# Changing a minibinder against a DUF427 domain-containing protein

The binder covered a surface of loops and strands on a DUF427 domain-containing protein from Pseudomonadota. Prolines, alanines and aromatic rings offered nonpolar packing there, alongside several charged side chains.

Target sequence: MEQTLSTGGKPIKVPGPSHPIEITPNPHRVVVTVAGRVVADTRHALTLREAAYPAVQYIPREDVDMALLARTEHATHCPYKGDCAYFSIPLGGDRSVNAVWSYEAPYEAVEAIKDHVAFYPDRVDVIEERPGS

Starting binder, 94 residues: QARREIREIRRALADARYYGIVRGLEEILDILERTIDILEEIARRGGRSSRRLFRRFDRYMRELERRVEGLGHSERLFVRMMMRFFEEVRRMLQ

The predicted pose of the binder on its target:
């Protein structure tokens, strides 16, 4: 049975067997590079696994060079995670427009990704996972 | 080989429909399935006289490219992953 909650016309759905979401610490170092420059470098990424979607590395903002990011007006909504904001990476030019997303007020089930950002792999040079030292 | 990869791609599409993760994207799911159907037909023919099928594949890939940028991040990641798998299978069949 899927549980659906509604607040002000946006349905809020709770993860479960029909739509699983799992968030676990990533033990590897995660480094994101754009235009030859490191824009994120963390040992504290969270790996989010959701249904049939590819796994996503959520990087704490304290490990991201946020001054290299520019917030845009693009926005989306996930009924399981909440409203999603986007950033471009100007150093990356057109390729890196809206390359970064963040749930700034995530729903309870995914509260752990608050104050994290994630990157599109095809809109950055590379997202590397290095073994933990 | 190519047929094994096609089966795994169909499994991923079936999982996507089961979980409903691309709800509201039925047109894109249809395009994905038509695209894999083309790859399966090319594989069945062993590459013989498949130029027309490769052109149809390329047309569907361009359609996917046009539609993917308007999606939320999770759906975009999924469709981009599927497109990458399609290109890999295409290379196996050439």
């Amino acid at each position: 049975m899927e549980q659906t909650l509604s607040t002000g016309g946006k349905p809020i759905k709770v993860p479960g067997p029909s739509h699983p979401i799992e968030i676990t610490p990533n033990p590897h170092r995660v480094v994101v590079t754009v235009a030859g420059r490191v824009v994120a470098d963390t040992r504290h990424a969270l790996t989010l696994r959701e249904a049939a979607y590819p796994a996503v590395q959520y990087i704490p903002r304290e490990d991201v060079d946020m001054a290299l990011l520019a917030r845009t007006e693009h926005a989306t909504h996930c009924p399981y995670k909440g409203d999603c904001a986007y950033f471009s990476i100007p150093l990356g030019g057109d390729r890196s427009v809206n390359a970064v997303w963040s749930y700034e007020a995530p729903y309870e089930a995914v509260e752990a990704i608050k104050d994290h950002v994630a990157f599109y792999p095809d809109r950055v040079d590379v997202i590397e996972e290095r073994p933990g030292s | 080989q190519a047929r094994r990869e096609i089966r795994e791609i169909r499994r991923a599409l079936a999982d996507a429909r089961y979980y409903g993760i691309v709800r509201g994207l039925e047109e894109i799911l249809d395009i994905l399935e038509r695209t894999i159907d083309i790859l399966e037909e090319i594989a069945r023919r062993g590459g013989r006289s498949s130029r027309r099928l490769f052109r149809r594949f390329d047309r569907y890939m361009r359609e996917l490219e046009r539609r993917v940028e308007g999606l939320g991040h999770s759906e975009r990641l999924f469709v981009r992953m599927m497109m990458r798998f399609f290109e890999e299978v295409r290379r196996m069949l050439q």

All structures were computed, and the effect of each change was judged from a prediction rather than measured.

The binder's fourth helix made most of the contacts, lying against target Tyr53, Pro54, Trp101, Tyr103, Tyr120 and Asp122. The end of its first helix and the following loop met the target around Pro20 and Ala52. Each mutant was made from the working design, meaning the best binder so far, and compared with it.

## Tyr19→Asp + Ile21→Ala + Glu27→Arg

Binder Tyr19, in helix 1, rested against target Ser18, Pro20, Ala51 and Ala52, and loop residue Ile21 against target Ala52 and Tyr53. Glu27, in helix 2, had no lasting contact. Computed binding went down sharply, and the binder could not be placed reliably. Lost nonpolar packing was a plausible cause.

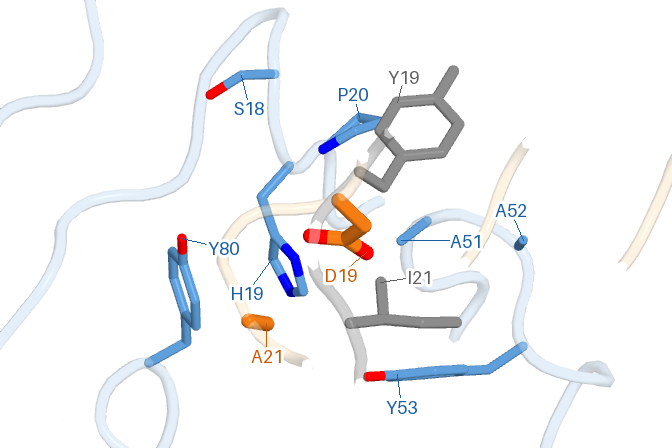
Tyr19→Asp and Ile21→Ala near target Pro20, Ala52 and Tyr53, with old side chains gray, new ones orange and target residues blue. Throughout, dashed lines are the polar contacts of just the one model drawn; the text counts only contacts that most of the models share.

## Ile21→Leu + Ser74→Val + Arg80→Lys

Binder Ile21 and Ser74 both touched target Tyr53, while Arg80, further along helix 4 from Ser74, formed a salt bridge with target Asp122. The predicted effect was strongly negative, leaving no dependable binding position. Leucine preserved hydrophobicity and lysine preserved charge, so exact shape, or the serine hydroxyl, may have mattered.

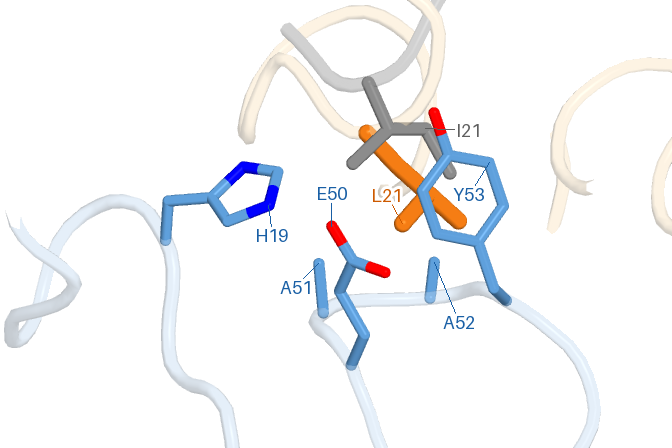
Ile21→Leu, overlaid on the earlier design's pose, near target Ala52 and Tyr53.

## Tyr19→Asp + Ile21→Ala + Leu77→Val

Binder Tyr19 and Ile21 shared target Ala52, and Leu77, in helix 4, lay against target Pro54, Trp101, Tyr120 and Pro121. This mutant greatly underperformed in silico, with uncertain placement. The first two changes had already accompanied a large loss, so little could be inferred about valine.

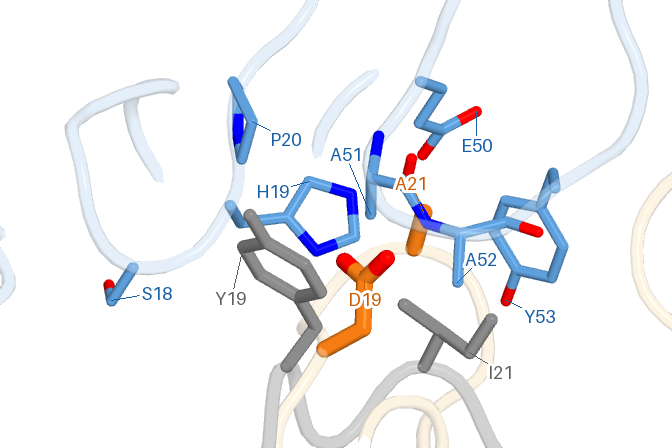
Tyr19→Asp and Ile21→Ala, overlaid on the earlier pose, near target Pro20, Ala52 and Tyr53.

## Glu69→Ala + Glu75→Leu + Leu77→Phe

Binder Glu69, in helix 3, formed a salt bridge with target Arg123. In helix 4, Glu75 hydrogen-bonded to target Tyr53, and Leu77 touched target Pro54 and Trp101. Predicted binding was greatly reduced, and no convincing complex emerged. Removing the carboxylates or crowding position 77 could have been responsible.

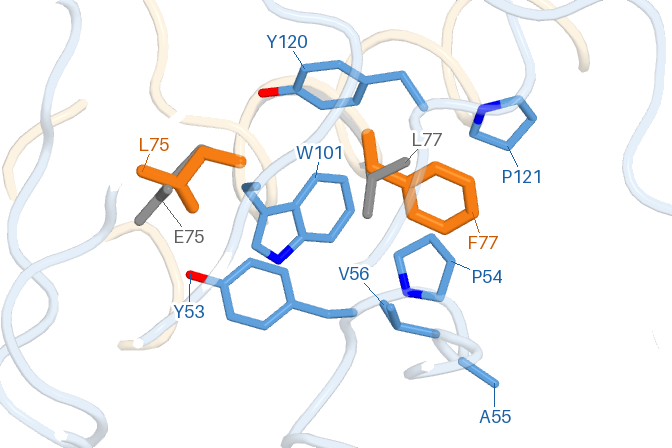
Leu77→Phe and Glu75→Leu, overlaid on the earlier pose, near target Tyr53, Pro54 and Trp101.

## Tyr19→Ile + Val22→Leu + Leu77→Met

Binder Tyr19 covered the patch around target Pro20, and Leu77 that around target Trp101; loop residue Val22 had no regular partner. The mutant was expected to be a much weaker binder, and its position was unresolved. All the replacements were nonpolar, suggesting that hydrophobicity alone was insufficient.

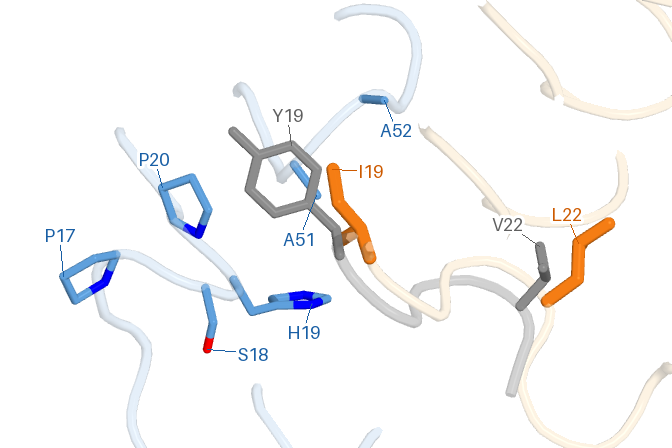
Tyr19→Ile and Val22→Leu near target Ser18, Pro20 and Ala52.

## Glu75→Leu + Arg76→Gln + Leu77→Met

Binder Glu75 bonded to target Tyr53, and Arg76 and Leu77 both touched target Tyr120. Arg76 also paired with target Asp122, close to the like charge of target Arg123. Computed binding fell steeply, without a reliable complex. Any relief of repulsion was perhaps outweighed by lost polar bonds or altered packing.

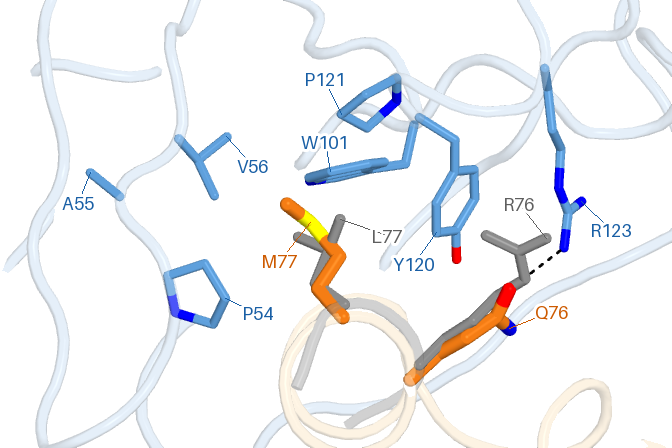
Leu77→Met and Arg76→Gln near target Trp101, Tyr120 and Arg123.

## Ile21→Leu + Glu69→Tyr + Glu75→Val

Binder Ile21 and Glu75 both met target Tyr53, and Glu69 paired with target Arg123. The mutant underperformed badly in silico and could not be positioned with confidence. Tyrosine cannot form glutamate's salt bridge, nor valine its side-chain hydrogen bond, which may explain the loss.

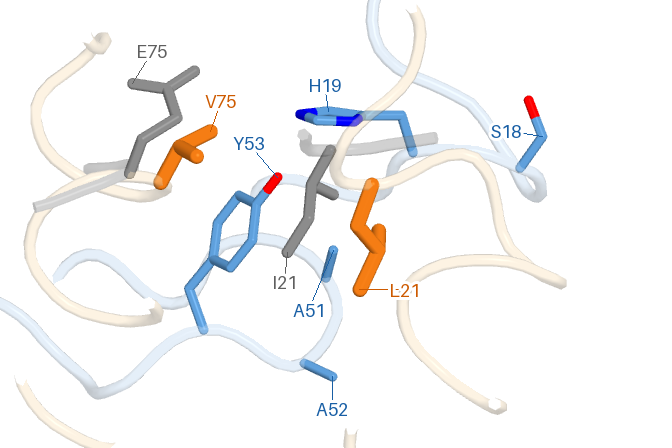
Ile21→Leu and Glu75→Val near target Ala52 and Tyr53.

## Ile21→Thr + Glu75→Ala + Met81→Val

Binder Ile21 and Glu75 leaned on target Tyr53, and Met81, in helix 4, on target Pro54. Predicted binding was much reduced, with no trustworthy placement. The smaller side chains probably covered this target loop less well. The starting sequence remained the working design.

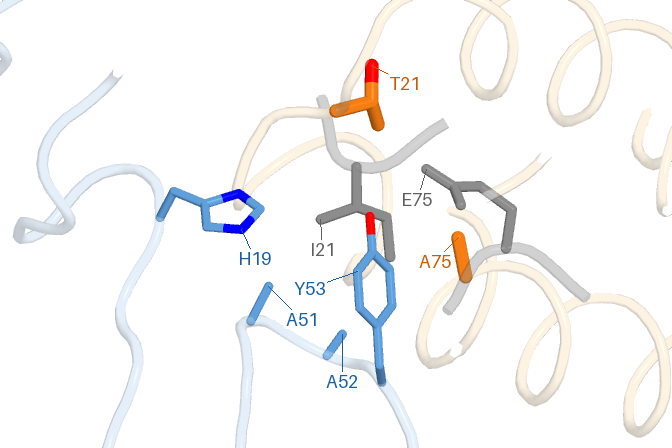
Ile21→Thr and Glu75→Ala near target Ala52 and Tyr53.

## Ala12→Gln + Glu33→Asp + Phe78→Trp

Binder Ala12 and Glu33, in helices 1 and 2, had no persistent contacts, while Phe78, in helix 4, only grazed target Ala52, Tyr53 and Pro54. Computed binding went up, and all three changes entered the working design. Trp78 settled against target Tyr53 and Pro54, whereas Gln12 and Asp33 gained no partners. The larger ring plausibly closed a gap, although it was not tested alone.

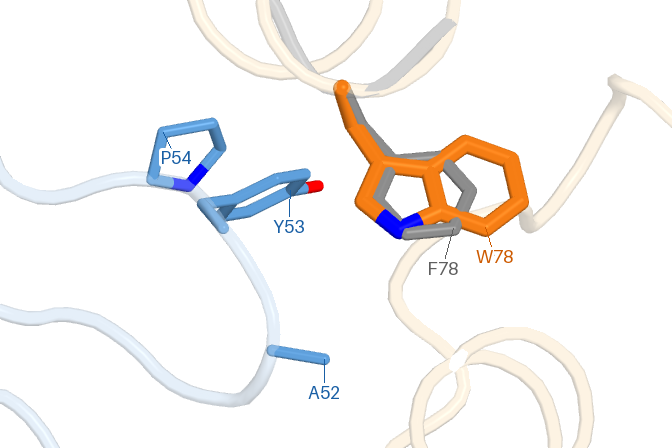
Phe78→Trp near target Ala52, Tyr53 and Pro54.

## Arg17→Glu + His73→Asn + Leu77→Val

Binder Arg17, in helix 1, lacked a regular partner. His73, in helix 4, hydrogen-bonded to target Trp101 and Tyr103, and Leu77 touched target Pro54, Trp101, Tyr120 and Pro121. Predicted binding was improved, and this mutant became the working design.

Asn73 kept those hydrogen bonds and added one to target Tyr86. Val77 retained its contacts except target Pro121, and Glu17 made none. Unchanged binder Ser74 gained hydrogen bonds to target Glu50 and Lys81. Smaller side chains may have let the helix seat more closely, but the changes could only be credited together.

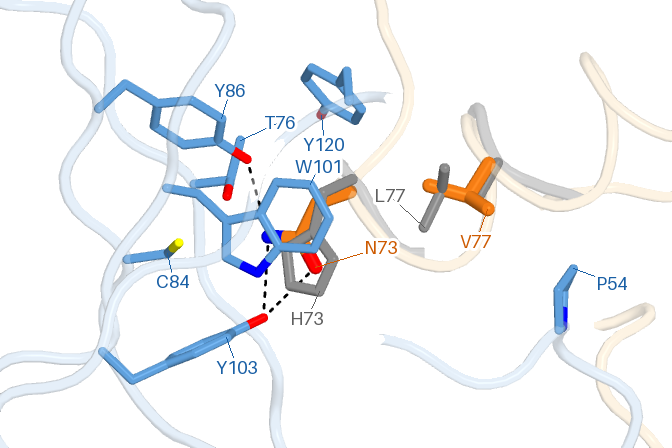
His73→Asn and Leu77→Val near target Pro54, Tyr86, Trp101 and Tyr103.

## Ala16→Glu + Phe85→Lys + Glu87→Arg

Binder Ala16, in helix 1, brushed target Ala52; Phe85 and Glu87, in helix 4, had no consistent target contact. The predicted effect was strongly negative, and the placement became uncertain. The contacts did not explain this, though new charges might have disturbed the interface edge or the binder's fold.

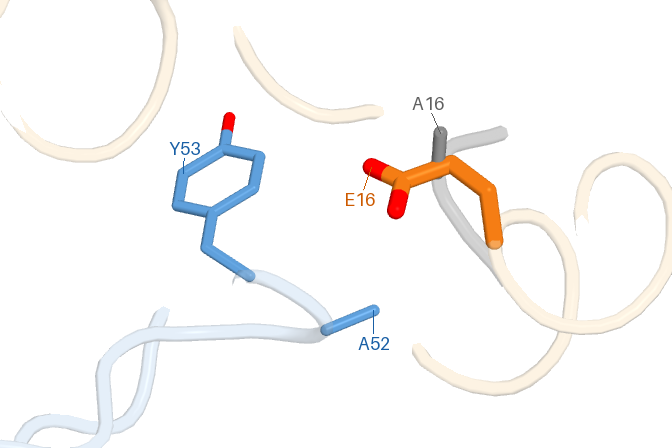
Ala16→Glu near target Ala52 and Tyr53.

## Glu5→Arg + Tyr18→Glu + Glu65→Asp

Binder Glu5 and Tyr18, in helix 1, and Glu65, in helix 3, made no sustained contact with the target. The mutant outperformed the working design in silico and replaced it. The new residues found no target partners either, so direct contacts did not account for the gain.

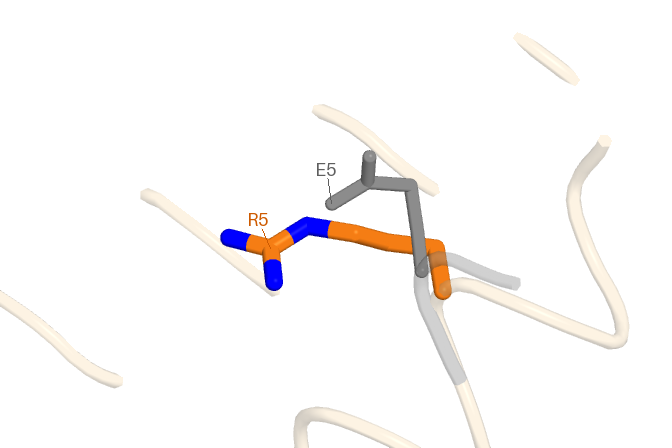
Glu5→Arg, with no target residue near enough to draw.

## Ile9→Val + Gly20→Pro + Trp78→Phe

Binder Ile9, in helix 1, and loop residue Gly20 had no lasting contacts, while Trp78 lay against target Tyr53 and Pro54. Predicted binding was essentially unchanged, and the changes were not kept. The binder shifted: Val9 reached target Tyr53, Phe78 held the tryptophan's partners, and Tyr19 left target Pro20, Ala51 and Ala52. New packing may have offset what was lost.

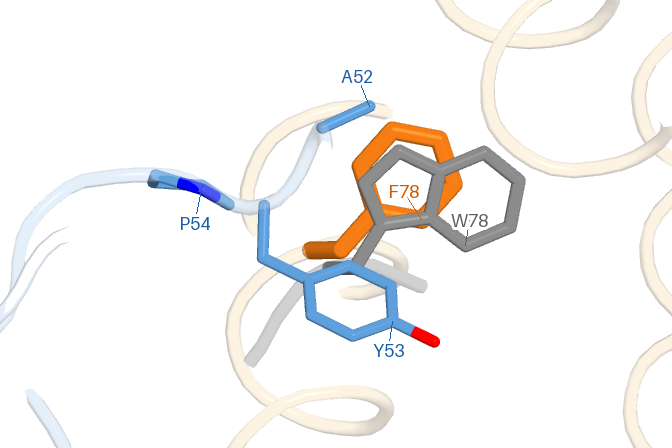
Trp78→Phe near target Ala52, Tyr53 and Pro54.

## Tyr19→Phe + Val77→Tyr + Met81→Val

Binder Tyr19 touched target Pro20, Ala51 and Ala52. Val77 met target Trp101 and Tyr120, and shared target Pro54 with binder Met81. Computed binding dropped heavily, leaving no credible arrangement. Tyrosine may have been too bulky at position 77, as phenylalanine may have been earlier, but neither was isolated.

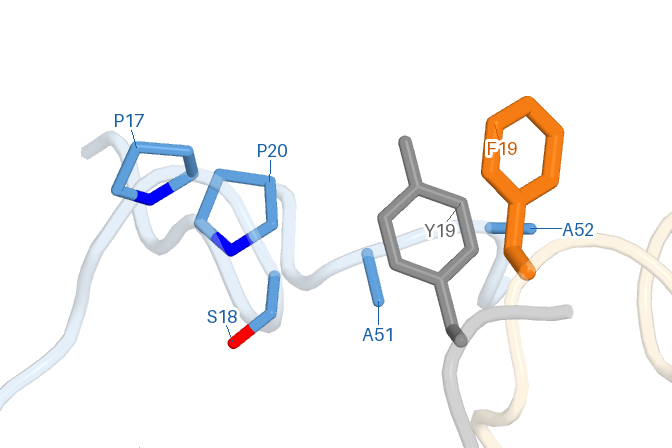
Tyr19→Phe near target Pro20, Ala51 and Ala52.

## Tyr19→Met + Asn73→Met + Arg80→Lys

Binder Tyr19 sat by target Pro20, Asn73 hydrogen-bonded to target Tyr86, Trp101 and Tyr103, and Arg80 paired with target Asp122. This mutant was expected to bind far more weakly, and its placement was unreliable. Methionine could not reproduce asparagine's hydrogen bonds, a likely contributor.

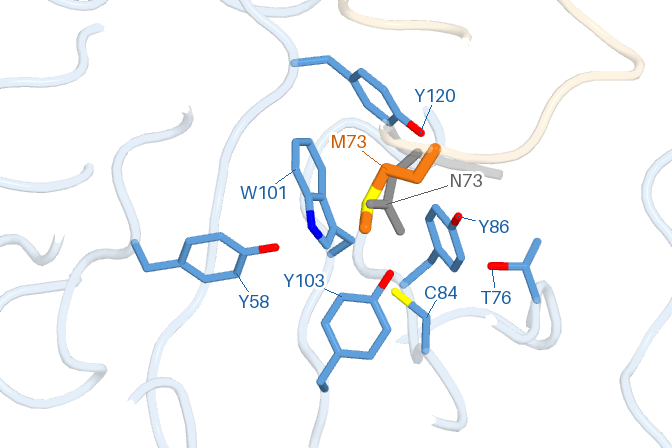
Asn73→Met near target Tyr86, Trp101 and Tyr103.

## Tyr19→Asp + Asn73→His + Trp78→Phe

Binder Tyr19 covered target Pro20 and Ala52, Asn73 bonded to the target's aromatic cluster, and Trp78 met target Tyr53 and Pro54. Predicted binding was severely reduced, with no well-defined complex. Histidine and phenylalanine restored starting residues, possibly undoing earlier gains, while aspartate probably suited the nonpolar patch poorly.

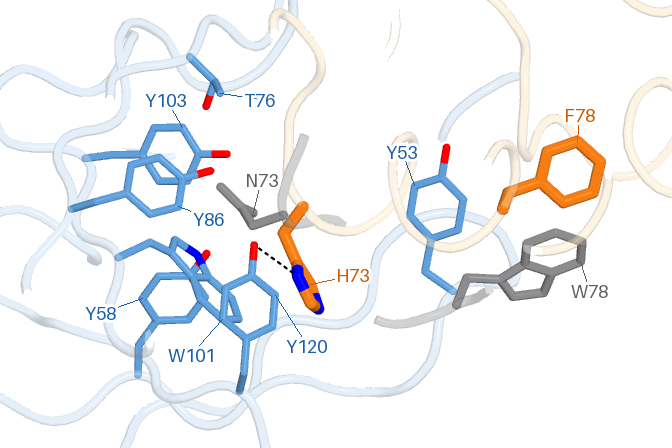
Asn73→His and Trp78→Phe near target Tyr53, Tyr86 and Trp101.

## Val22→Leu + Arg76→Gly + Trp78→Tyr

Binder Val22 had no regular partner, Arg76 paired with target Asp122 and lay against target Tyr120 and Arg123, and Trp78 touched target Tyr53 and Pro54. The predicted effect was large and negative, so the working design stayed.

Tyr78 kept the tryptophan's partners, and new hydrogen bonds appeared, including a backbone bond between binder Leu22 and target Tyr53. However, Gly76 only skimmed target Tyr120, and binder Tyr19 lost its packing. The missing salt bridge and glycine's tendency to destabilize helices may have outweighed the additions.

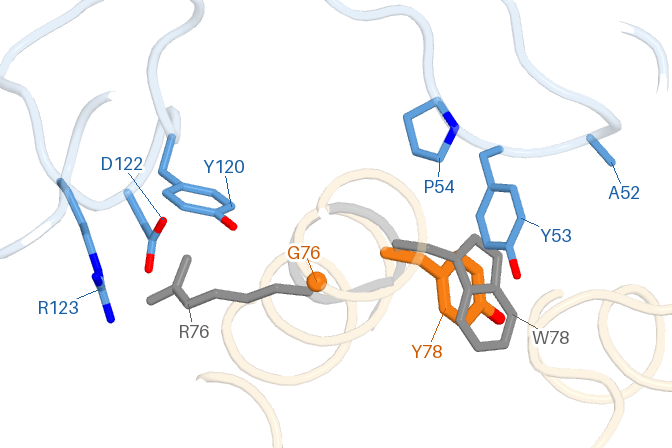
Trp78→Tyr and Arg76→Gly near target Tyr53, Pro54, Tyr120 and Asp122.

## The final design

The best design came from the Glu5→Arg + Tyr18→Glu + Glu65→Asp mutant, which also carried Ala12→Gln + Glu33→Asp + Phe78→Trp and Arg17→Glu + His73→Asn + Leu77→Val. It far outperformed the start in silico, and its interface was predicted with confidence.

Final sequence: QARRRIREIRRQLADAEEYGIVRGLEEILDILDRTIDILEEIARRGGRSSRRLFRRFDRYMRELDRRVEGLGNSERVWVRMMMRFFEEVRRMLQ

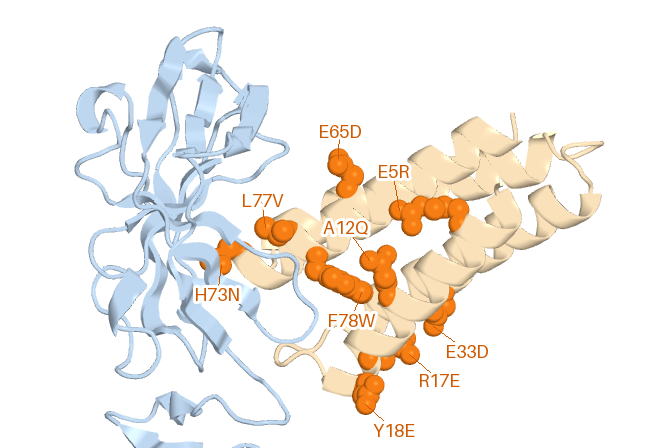
The final complex, with the target pale blue, the binder pale orange and side chains differing from the start as orange spheres.

## What the predictions favored

Binder helix 4 carried the interface. The predictions favored a compact hydrogen-bonding asparagine at 73, facing target Tyr86, Trp101 and Tyr103, and serine at 74, reaching target Glu50 and Lys81. Around target Pro54, they favored a branched aliphatic residue at 77, methionine at 81 and an aromatic ring at 78, where tryptophan was kept but phenylalanine did as well in one shifted mutant.

Charged binder residues completed the site: Arg76 and Arg80 paired with target Asp122, Glu69 with target Arg123, and Glu75 bonded to target Tyr53. Binder Tyr19 and Ile21 added packing. Every mutant replacing either fared much worse, although one mutant lost Tyr19's contacts without net cost.

The predictions argued against removing these charges, placing aromatics or methionine at 77, making 73 nonpolar, or assuming conservative swaps were safe. Because changes always came in groups, each preference remained an inference.